# A nanobody against a helical patch, side chain by side chain

Our target is a dinitrogenase iron-molybdenum cofactor biosynthesis domain-containing protein from Desulfovibrionaceae: MKIAVAARKKNNTYMVEPVFGRADLFVLVEENGNDRVVIENPYRDDTEAAGRKVAQWLIQEGVTTVLCGDVGAKTRFYLSEGGIFSGIGYDGTVDEALARFAAS

Our starting binder is this nanobody: QVQLVESGGGLVQPGGSLRLSCAASGFSFNDYVMYWVRQAPGKGPEWLSHMVVKYNYIKYTDSVKGRFTISRDNAKNTLYLQMNSLKPDDTAVYYCVARRLFNPHLVYWGQGTQVTVSS

Folding the sequences together gives this model.
Amino acid sequence: MKIAVAARKKNNTYMVEPVFGRADLFVLVEENGNDRVVIENPYRDDTEAAGRKVAQWLIQEGVTTVLCGDVGAKTRFYLSEGGIFSGIGYDGTVDEALARFAAS
Amino acid sequence: QVQLVESGGGLVQPGGSLRLSCAASGFSFNDYVMYWVRQAPGKGPEWLSHMVVKYNYIKYTDSVKGRFTISRDNAKNTLYLQMNSLKPDDTAVYYCVARRLFNPHLVYWGQGTQVTVSS
């Protein structure tokens, strides 16, 4: 299981991003790994199809789960077709989101 | 094999304090969600608090928030519940519970320790 958390950096803390395609970055973790990888979102400023482009990119990265504040209905369907579960309604820090999902 | 052994229960007067311990073996706290759960006579189990060490996360139920503190000692592989301002309603058997992260089907319970709060 490879989890991508839509995020922004605030001071020294990664916070969950409310809007999937507009996240500054994604925090990637694996279920059995202790390391995390922070990658910048190359599509956050795209005027068109940012959500779809991010979704395609995460599918290629082998992501199986996304955590975010919200993901639009079309983008959630596209993620699902690529084998990605969309966890919505997350907020707070990335660590809080990961903990809530890991305990669910 | 996973083992959980609770201790530190006993009889205490209202307003008093107790610290419960849960000695864990056979796993790393980083791989599990650690819970404190209690069961009072004639009632179902009540979740009190849990800790996700891997993500530095702690949550409490409202009835114990501010009075109870969950903590751990990684070197001793031991979970703690510090209970302050105890009330008669806190009388119960207290259990330490471990659940594998990302797997709701791998759950282990300790034997429980009795806490009695009475004048």

The site centres on the target's C-terminal helix, from Asp95 to Ala103, together with its Ser104, Met1, Ile3 and the loop from Glu31 to Gly33. Nothing here is measured: structures and binding outcomes alike are computed predictions.

Numbering is sequential along each chain, with no antibody scheme, and residues are the binder's unless I call them the target's. Each step modifies the working design, the best so far. We begin without a reliable model of how the binder sits.

## CDR2 and CDR3

It is through tryptophan in place of Tyr57, in the CDR2 loop, and isoleucine in place of Leu101, in CDR3, that the binder is first modified, and its predicted affinity falls. One replacement enlarges a ring, and the other moves a branch toward the backbone. Neither design docks convincingly, so contacts cannot explain the difference. We keep the starting sequence.

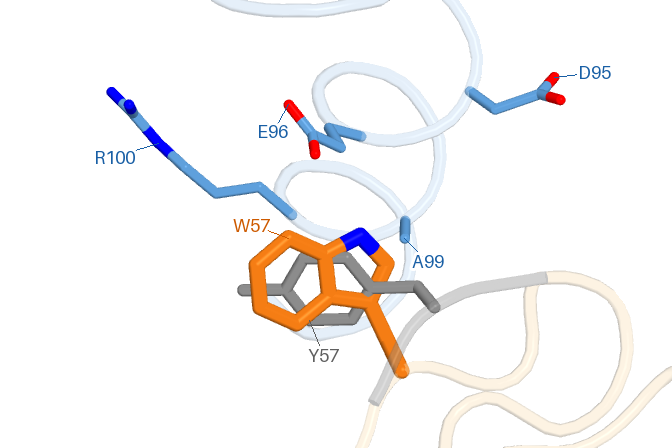
Tryptophan in place of Tyr57 near target Glu96, Ala99 and Arg100, with the old side chain gray, the new orange and target residues blue. The close-ups each come from a single predicted structure, whose polar contacts are dashed; the discussion ignores those that don't recur across predictions.

The variant with lysine in place of Ile58 and methionine in place of Leu101 is predicted to bind more avidly than the working design. A credible complex now appears, with Met101 resting against target Ala102 and Lys58, in CDR2, making no lasting contact. Flexible, unbranched methionine may fit around that small alanine, though either replacement could be responsible. We carry both forward.

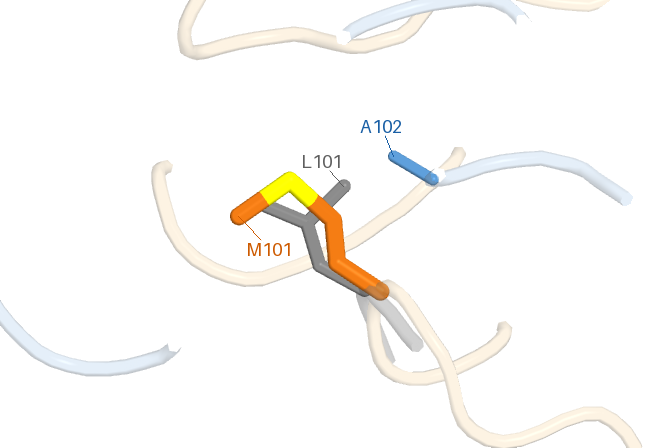
Methionine in place of Leu101, beside target Ala102.

For isoleucine in place of Val52 and leucine in place of Met101, predicted affinity is severely compromised. In the working design, Val52 meets target Ala99 and Met101 meets target Ala102; the variant cannot be placed reliably. Alanines let a partner come close to a helix, perhaps leaving little room for added bulk or branching.

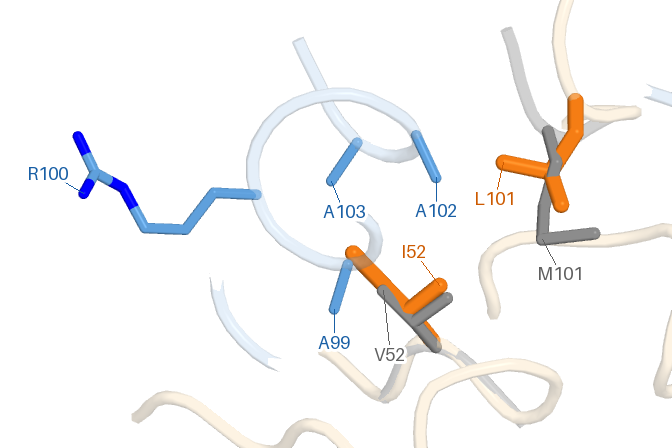
Isoleucine at 52 and leucine at 101, overlaid on the earlier pose by target Ala99 and Ala102.

## The helix face and the neighbouring loop

With leucine in place of Val33 and aspartate in place of Tyr35, both in CDR1, modelled binding falls steeply. Val33 lies against target Ala103, which Tyr35 only grazes, and the variant has no dependable docking. Leucine may crowd the alanine, or aspartate may put charge somewhere poorly solvated.

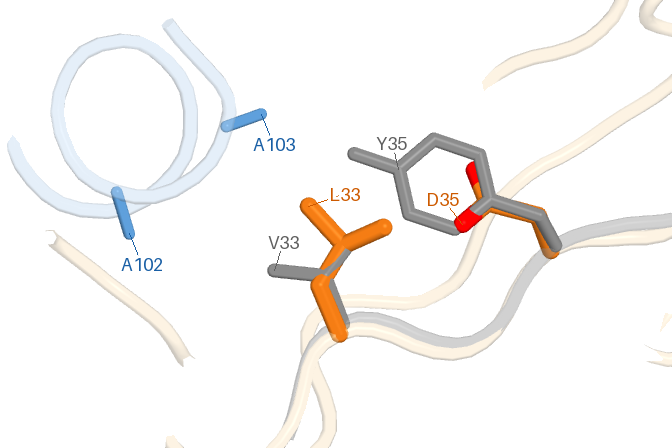
Leucine at 33 and aspartate at 35, with target Ala102 and Ala103.

Should the binder carry phenylalanine in place of both Tyr55 and Met101, its affinity is expected to fall sharply. Tyr55, in CDR2, covers target Asp95, Leu98 and Ala99, but the variant's placement is uncertain. The missing hydroxyl could matter, as could a rigid ring where methionine meets target Ala102.

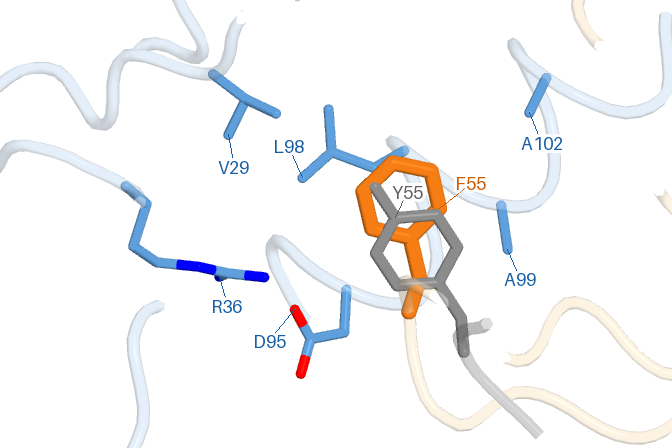
Phenylalanine in place of Tyr55, near target Asp95, Leu98 and Ala99.

Through arginine in place of Lys54 and glutamine in place of Met101, the binder changes again, and its predicted affinity falls. Lys54, in CDR2, hydrogen-bonds to the backbone of target Gly33. Arginine instead leans on target Asn32, bonding to its backbone and to target Asn34. Glutamine leaves target Ala102 to bond with target Asn32 and the backbone of target Glu31. So we gain hydrogen bonds and still lose ground, possibly because bonds that compete with water repay little of the lost nonpolar packing.

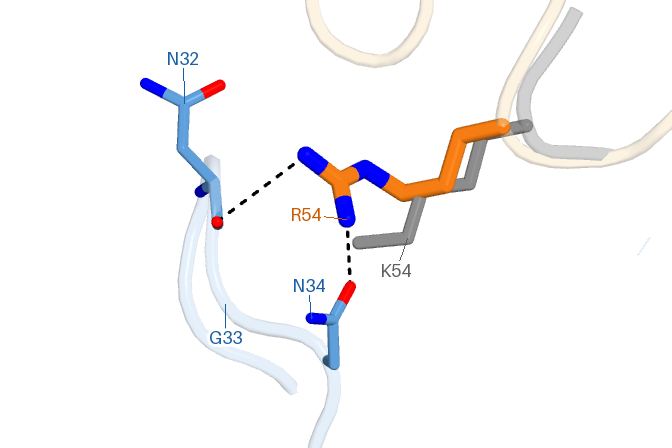
Arginine in place of Lys54, with target Asn32, Gly33 and Asn34.

The variant with glycine in place of Asp31 and leucine in place of Met101 is expected to bind far less avidly than the working design. No clear binding arrangement survives. Asp31, in CDR1, has no regular partner, so suspicion falls on losing methionine against target Ala102, although glycine could also loosen its own loop.

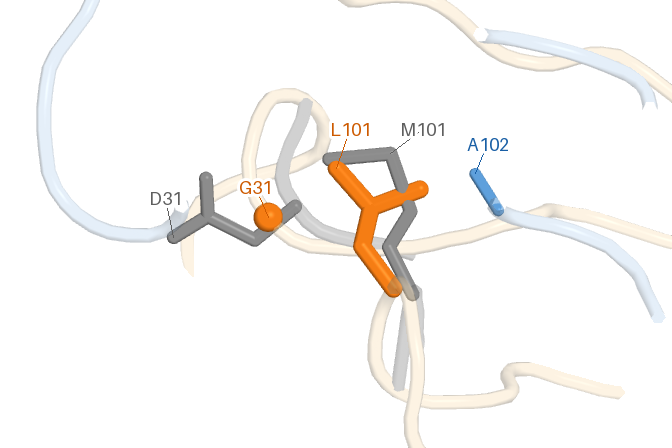
Leucine at 101 and glycine at 31, with target Ala102.

For phenylalanine in place of Val52 and glutamate in place of Lys54, computed affinity is badly compromised. The variant finds no trustworthy position. A ring may be too large against target Ala99, and glutamate cannot donate lysine's hydrogen bond to the backbone of target Gly33. Our working design is still the one from the second step.

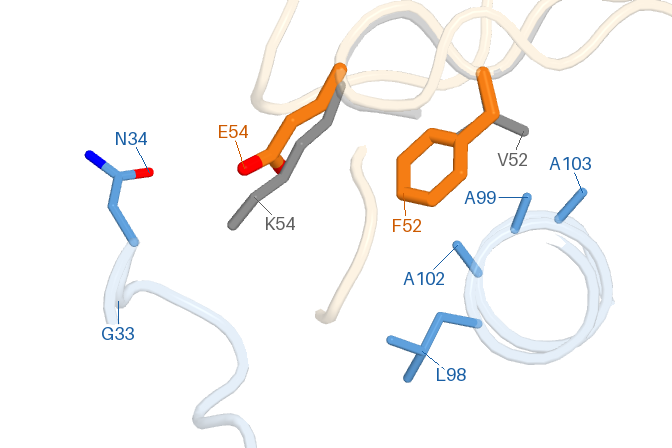
Phenylalanine at 52 and glutamate at 54, overlaid on the earlier pose by target Ala99 and Gly33.

## CDR3 and the target's chain ends

With phenylalanine in place of Tyr57 and methionine in place of Phe102, predicted binding falls a long way. Tyr57 lies along target Ala99 and Arg100. Phe102 nestles among the target's Met1, Ile3, Glu31, Phe101 and Ala102, and shares a backbone-to-backbone hydrogen bond with that alanine. The variant no longer docks clearly, perhaps because methionine cannot fill that space as a ring does, though Tyr57's hydroxyl is gone too.

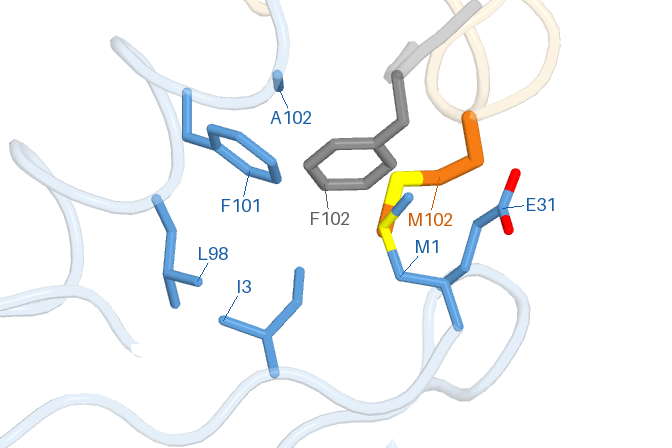
Methionine in place of Phe102, overlaid on the earlier pose among target Met1, Ile3 and Phe101.

Should the binder carry asparagine in place of Lys54 and glutamine in place of Arg99, its affinity is predicted to drop heavily. Arg99, in CDR3, presses on target Ala103 and hydrogen-bonds to the backbone of target Ala102, Ala103 and Ser104. A helix's C-terminal end exposes carbonyl oxygens, which suit a positively charged donor. Both replacements are shorter and neutral, which may be why no settled complex emerges.

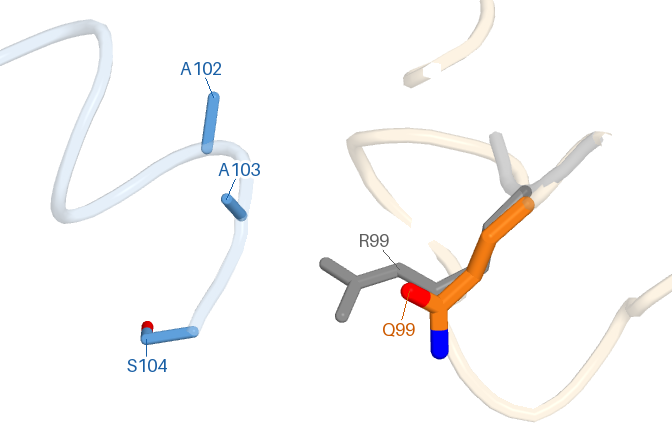
Glutamine in place of Arg99, overlaid on the earlier pose by target Ala102, Ala103 and Ser104.

Next the binder is modified through valine in place of both Arg99 and Met101, and its computed affinity plunges. We lose any reliable placement. Valine's side chain cannot hydrogen-bond to the end of the helix, and it probably lacks methionine's reach toward target Ala102.

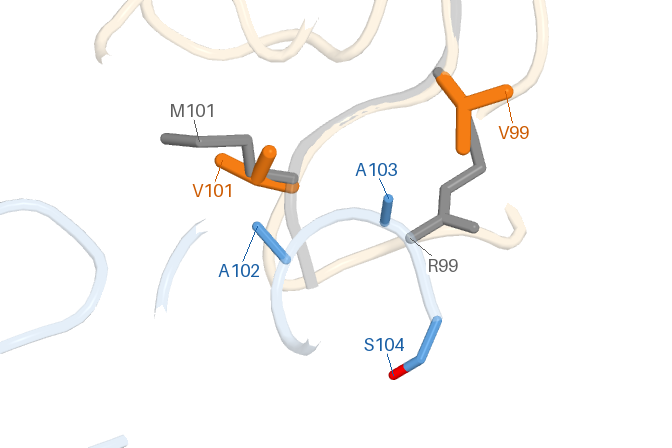
Valines at 99 and 101, overlaid on the earlier pose by target Ala102, Ala103 and Ser104.

The variant with phenylalanine in place of Tyr55 and glycine in place of Phe102 is predicted to bind much less avidly. Its position on the target is unresolved. Glycine removes the whole ring from beside target Met1, Ile3 and Phe101 and frees the backbone. That is a plausible cause, but we cannot separate it from the hydroxyl lost at 55.

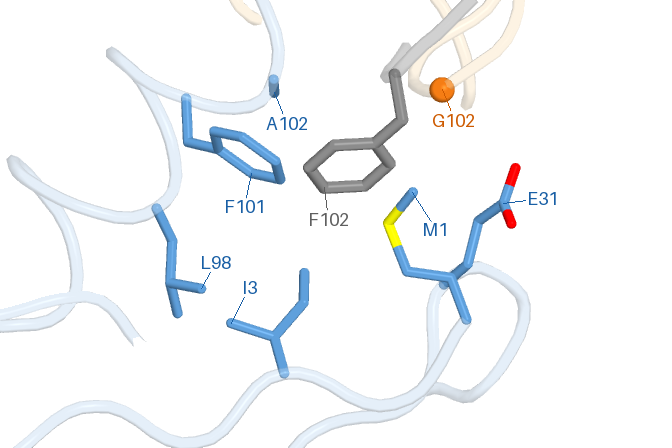
Glycine in place of Phe102, overlaid on the earlier pose among target Met1, Ile3 and Phe101.

For leucine in place of Asp31 and tyrosine in place of Phe102, predicted affinity is improved. Tyrosine keeps all of phenylalanine's neighbours and the backbone bond to target Ala102, while position 31 makes no persistent contact before or after. Keeping the ring appears to preserve the fit, but these contacts do not explain the gain. Both replacements join the working design.

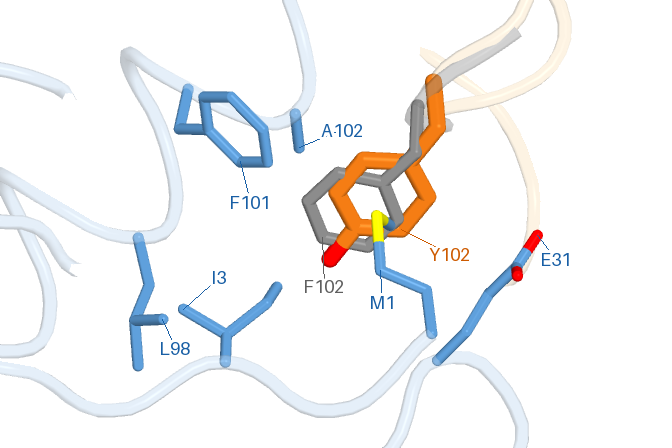
Tyrosine in place of Phe102, among target Met1, Ile3, Glu31, Phe101 and Ala102.

With glutamate in place of Lys54 and threonine in place of Arg99, modelled binding falls drastically. The old side chains bond to the target's backbone at its Gly33 and its helix end, and without them the docking is uncertain. Threonine is probably too short to substitute, and glutamate may be unwelcome near the target's acidic loop.

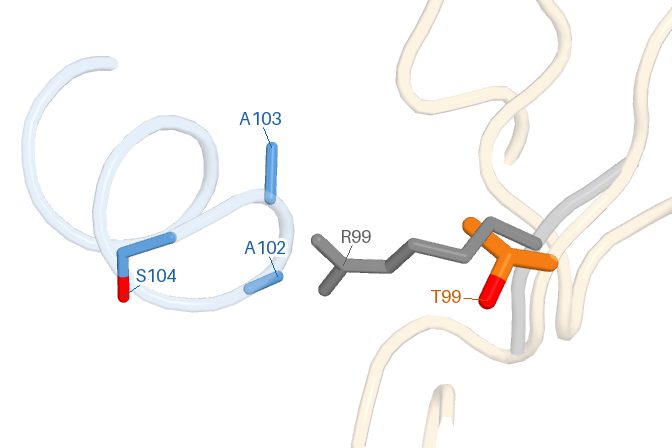
Threonine in place of Arg99, overlaid on the earlier pose by target Ala102, Ala103 and Ser104.

Should the binder carry glycine in place of Leu31 and leucine in place of Met101, its affinity is expected to fall greatly. Leu31 has no steady partner here, whereas Met101 touches target Ala102. Again this pairing yields no credible complex, so Tyr102 does not rescue it. Leucine resembles methionine in size and greasiness, which hints that shape matters at 101.

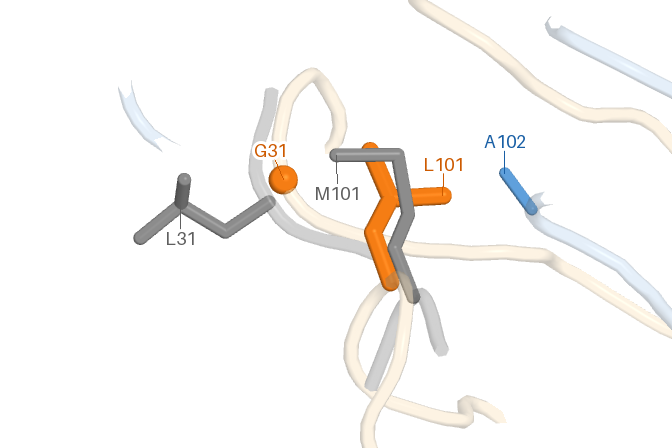
Leucine at 101 and glycine at 31, with target Ala102.

It is through leucine in place of Tyr55 and lysine in place of Tyr102 that the binder now changes, and its predicted affinity falls steeply. One ring disappears from along the helix, another from beside target Ile3 and Phe101, and the binder has no clear seat. Lysine's charge may be costly among those nonpolar neighbours, even with target Glu31 nearby.

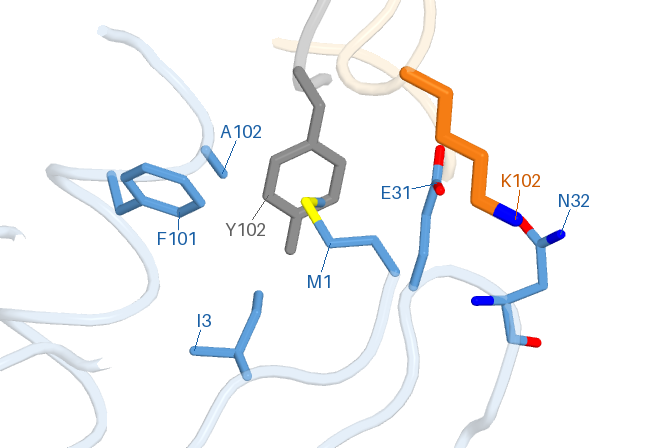
Lysine in place of Tyr102, overlaid on the earlier pose among target Ile3, Glu31 and Phe101.

## Around the target's loop, and out to CDR1

The variant with leucine in place of Lys54 and arginine in place of His105 is expected to bind more avidly than the working design. Leucine gives up the hydrogen bond to target Gly33 and merely brushes target Glu31, Asn32 and Gly33. Position 105, in CDR3, holds no lasting contact either way. The lysine's bond thus looks dispensable, though the contacts leave the gain unexplained. We keep both replacements.

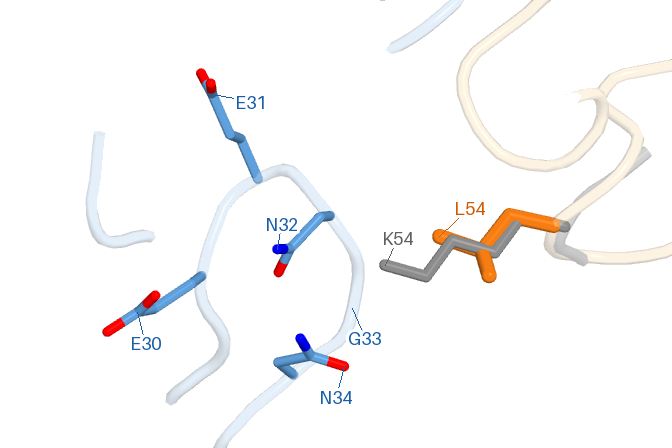
Leucine in place of Lys54, beside target Glu31, Asn32 and Gly33.

For threonine in place of Ser28, serine in place of Asn30 and proline in place of Tyr35, computed affinity is improved. None of these CDR1 positions steadily touches the target just before or after this step, and Arg99 actually loses its bonds to the backbone of target Ala102 and Ser104. A shift in loop shape is conceivable, but the contacts offer no explanation. All three go forward.

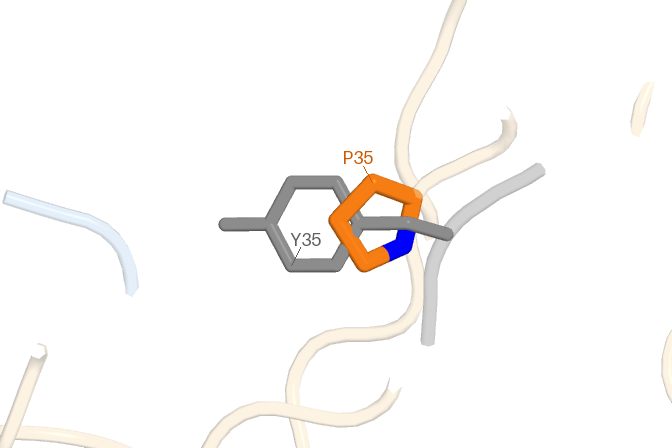
Proline in place of Tyr35, with no target residue close enough to draw.

With threonine in place of Leu54 and glutamate in place of Tyr102, predicted binding falls sharply. The variant cannot be positioned with confidence. Leu54 only skims the target's loop, so the likelier cause is trading a well-packed ring for a negative charge beside target Glu31 and Phe101. The working design stands.

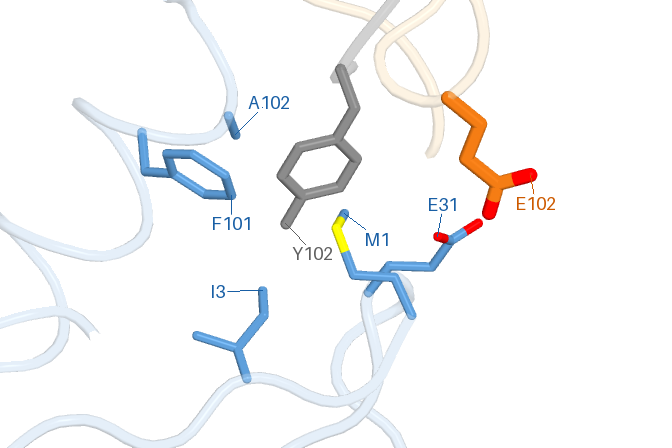
Glutamate in place of Tyr102, overlaid on the earlier pose among target Ile3, Glu31 and Phe101.

## The whole interface

The best design overall is this one: QVQLVESGGGLVQPGGSLRLSCAASGFTFSLYVMPWVRQAPGKGPEWLSHMVVLYNYKKYTDSVKGRFTISRDNAKNTLYLQMNSLKPDDTAVYYCVARRMYNPRLVYWGQGTQVTVSS

It carries Thr28, Ser30, Leu31, Pro35, Leu54, Lys58, Met101, Tyr102 and Arg105, and is predicted to bind far better than the start, with moderate confidence in the interface. In this model Leu31 reaches target Asn32, and Tyr57 also meets target Glu96.

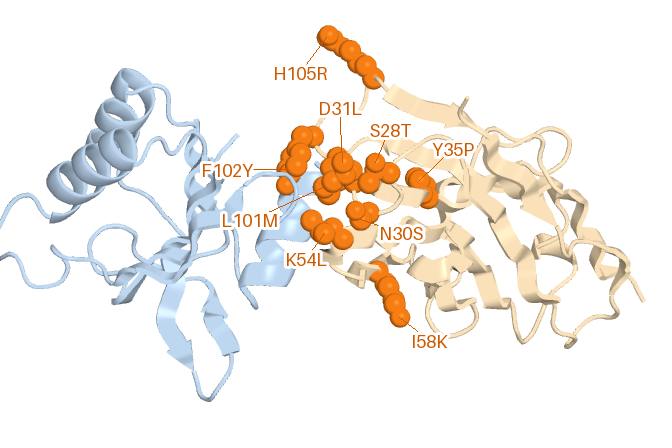
The final complex, target pale blue and binder pale orange, with side chains that differ from the start as orange spheres.

So what does this target want? Replacements always come together here, so each preference is an inference. In CDR3, the predictions favor an aromatic ring at 102, tyrosine or phenylalanine, among target Met1, Ile3 and Phe101. They favor flexible, nonpolar methionine at 101 against target Ala102, and arginine at 99 bonding to the backbone at the helix end. Along the helix, they favor compact valines at 33 and 52 against the target's alanines, with tyrosines at 55 and 57. Position 54 needs no hydrogen bond, and 35 needs no ring.

They argue against losing the ring at 102, shortening 99, enlarging the valines, or putting a branched, aromatic or polar side chain at 101, even one that brings new hydrogen bonds.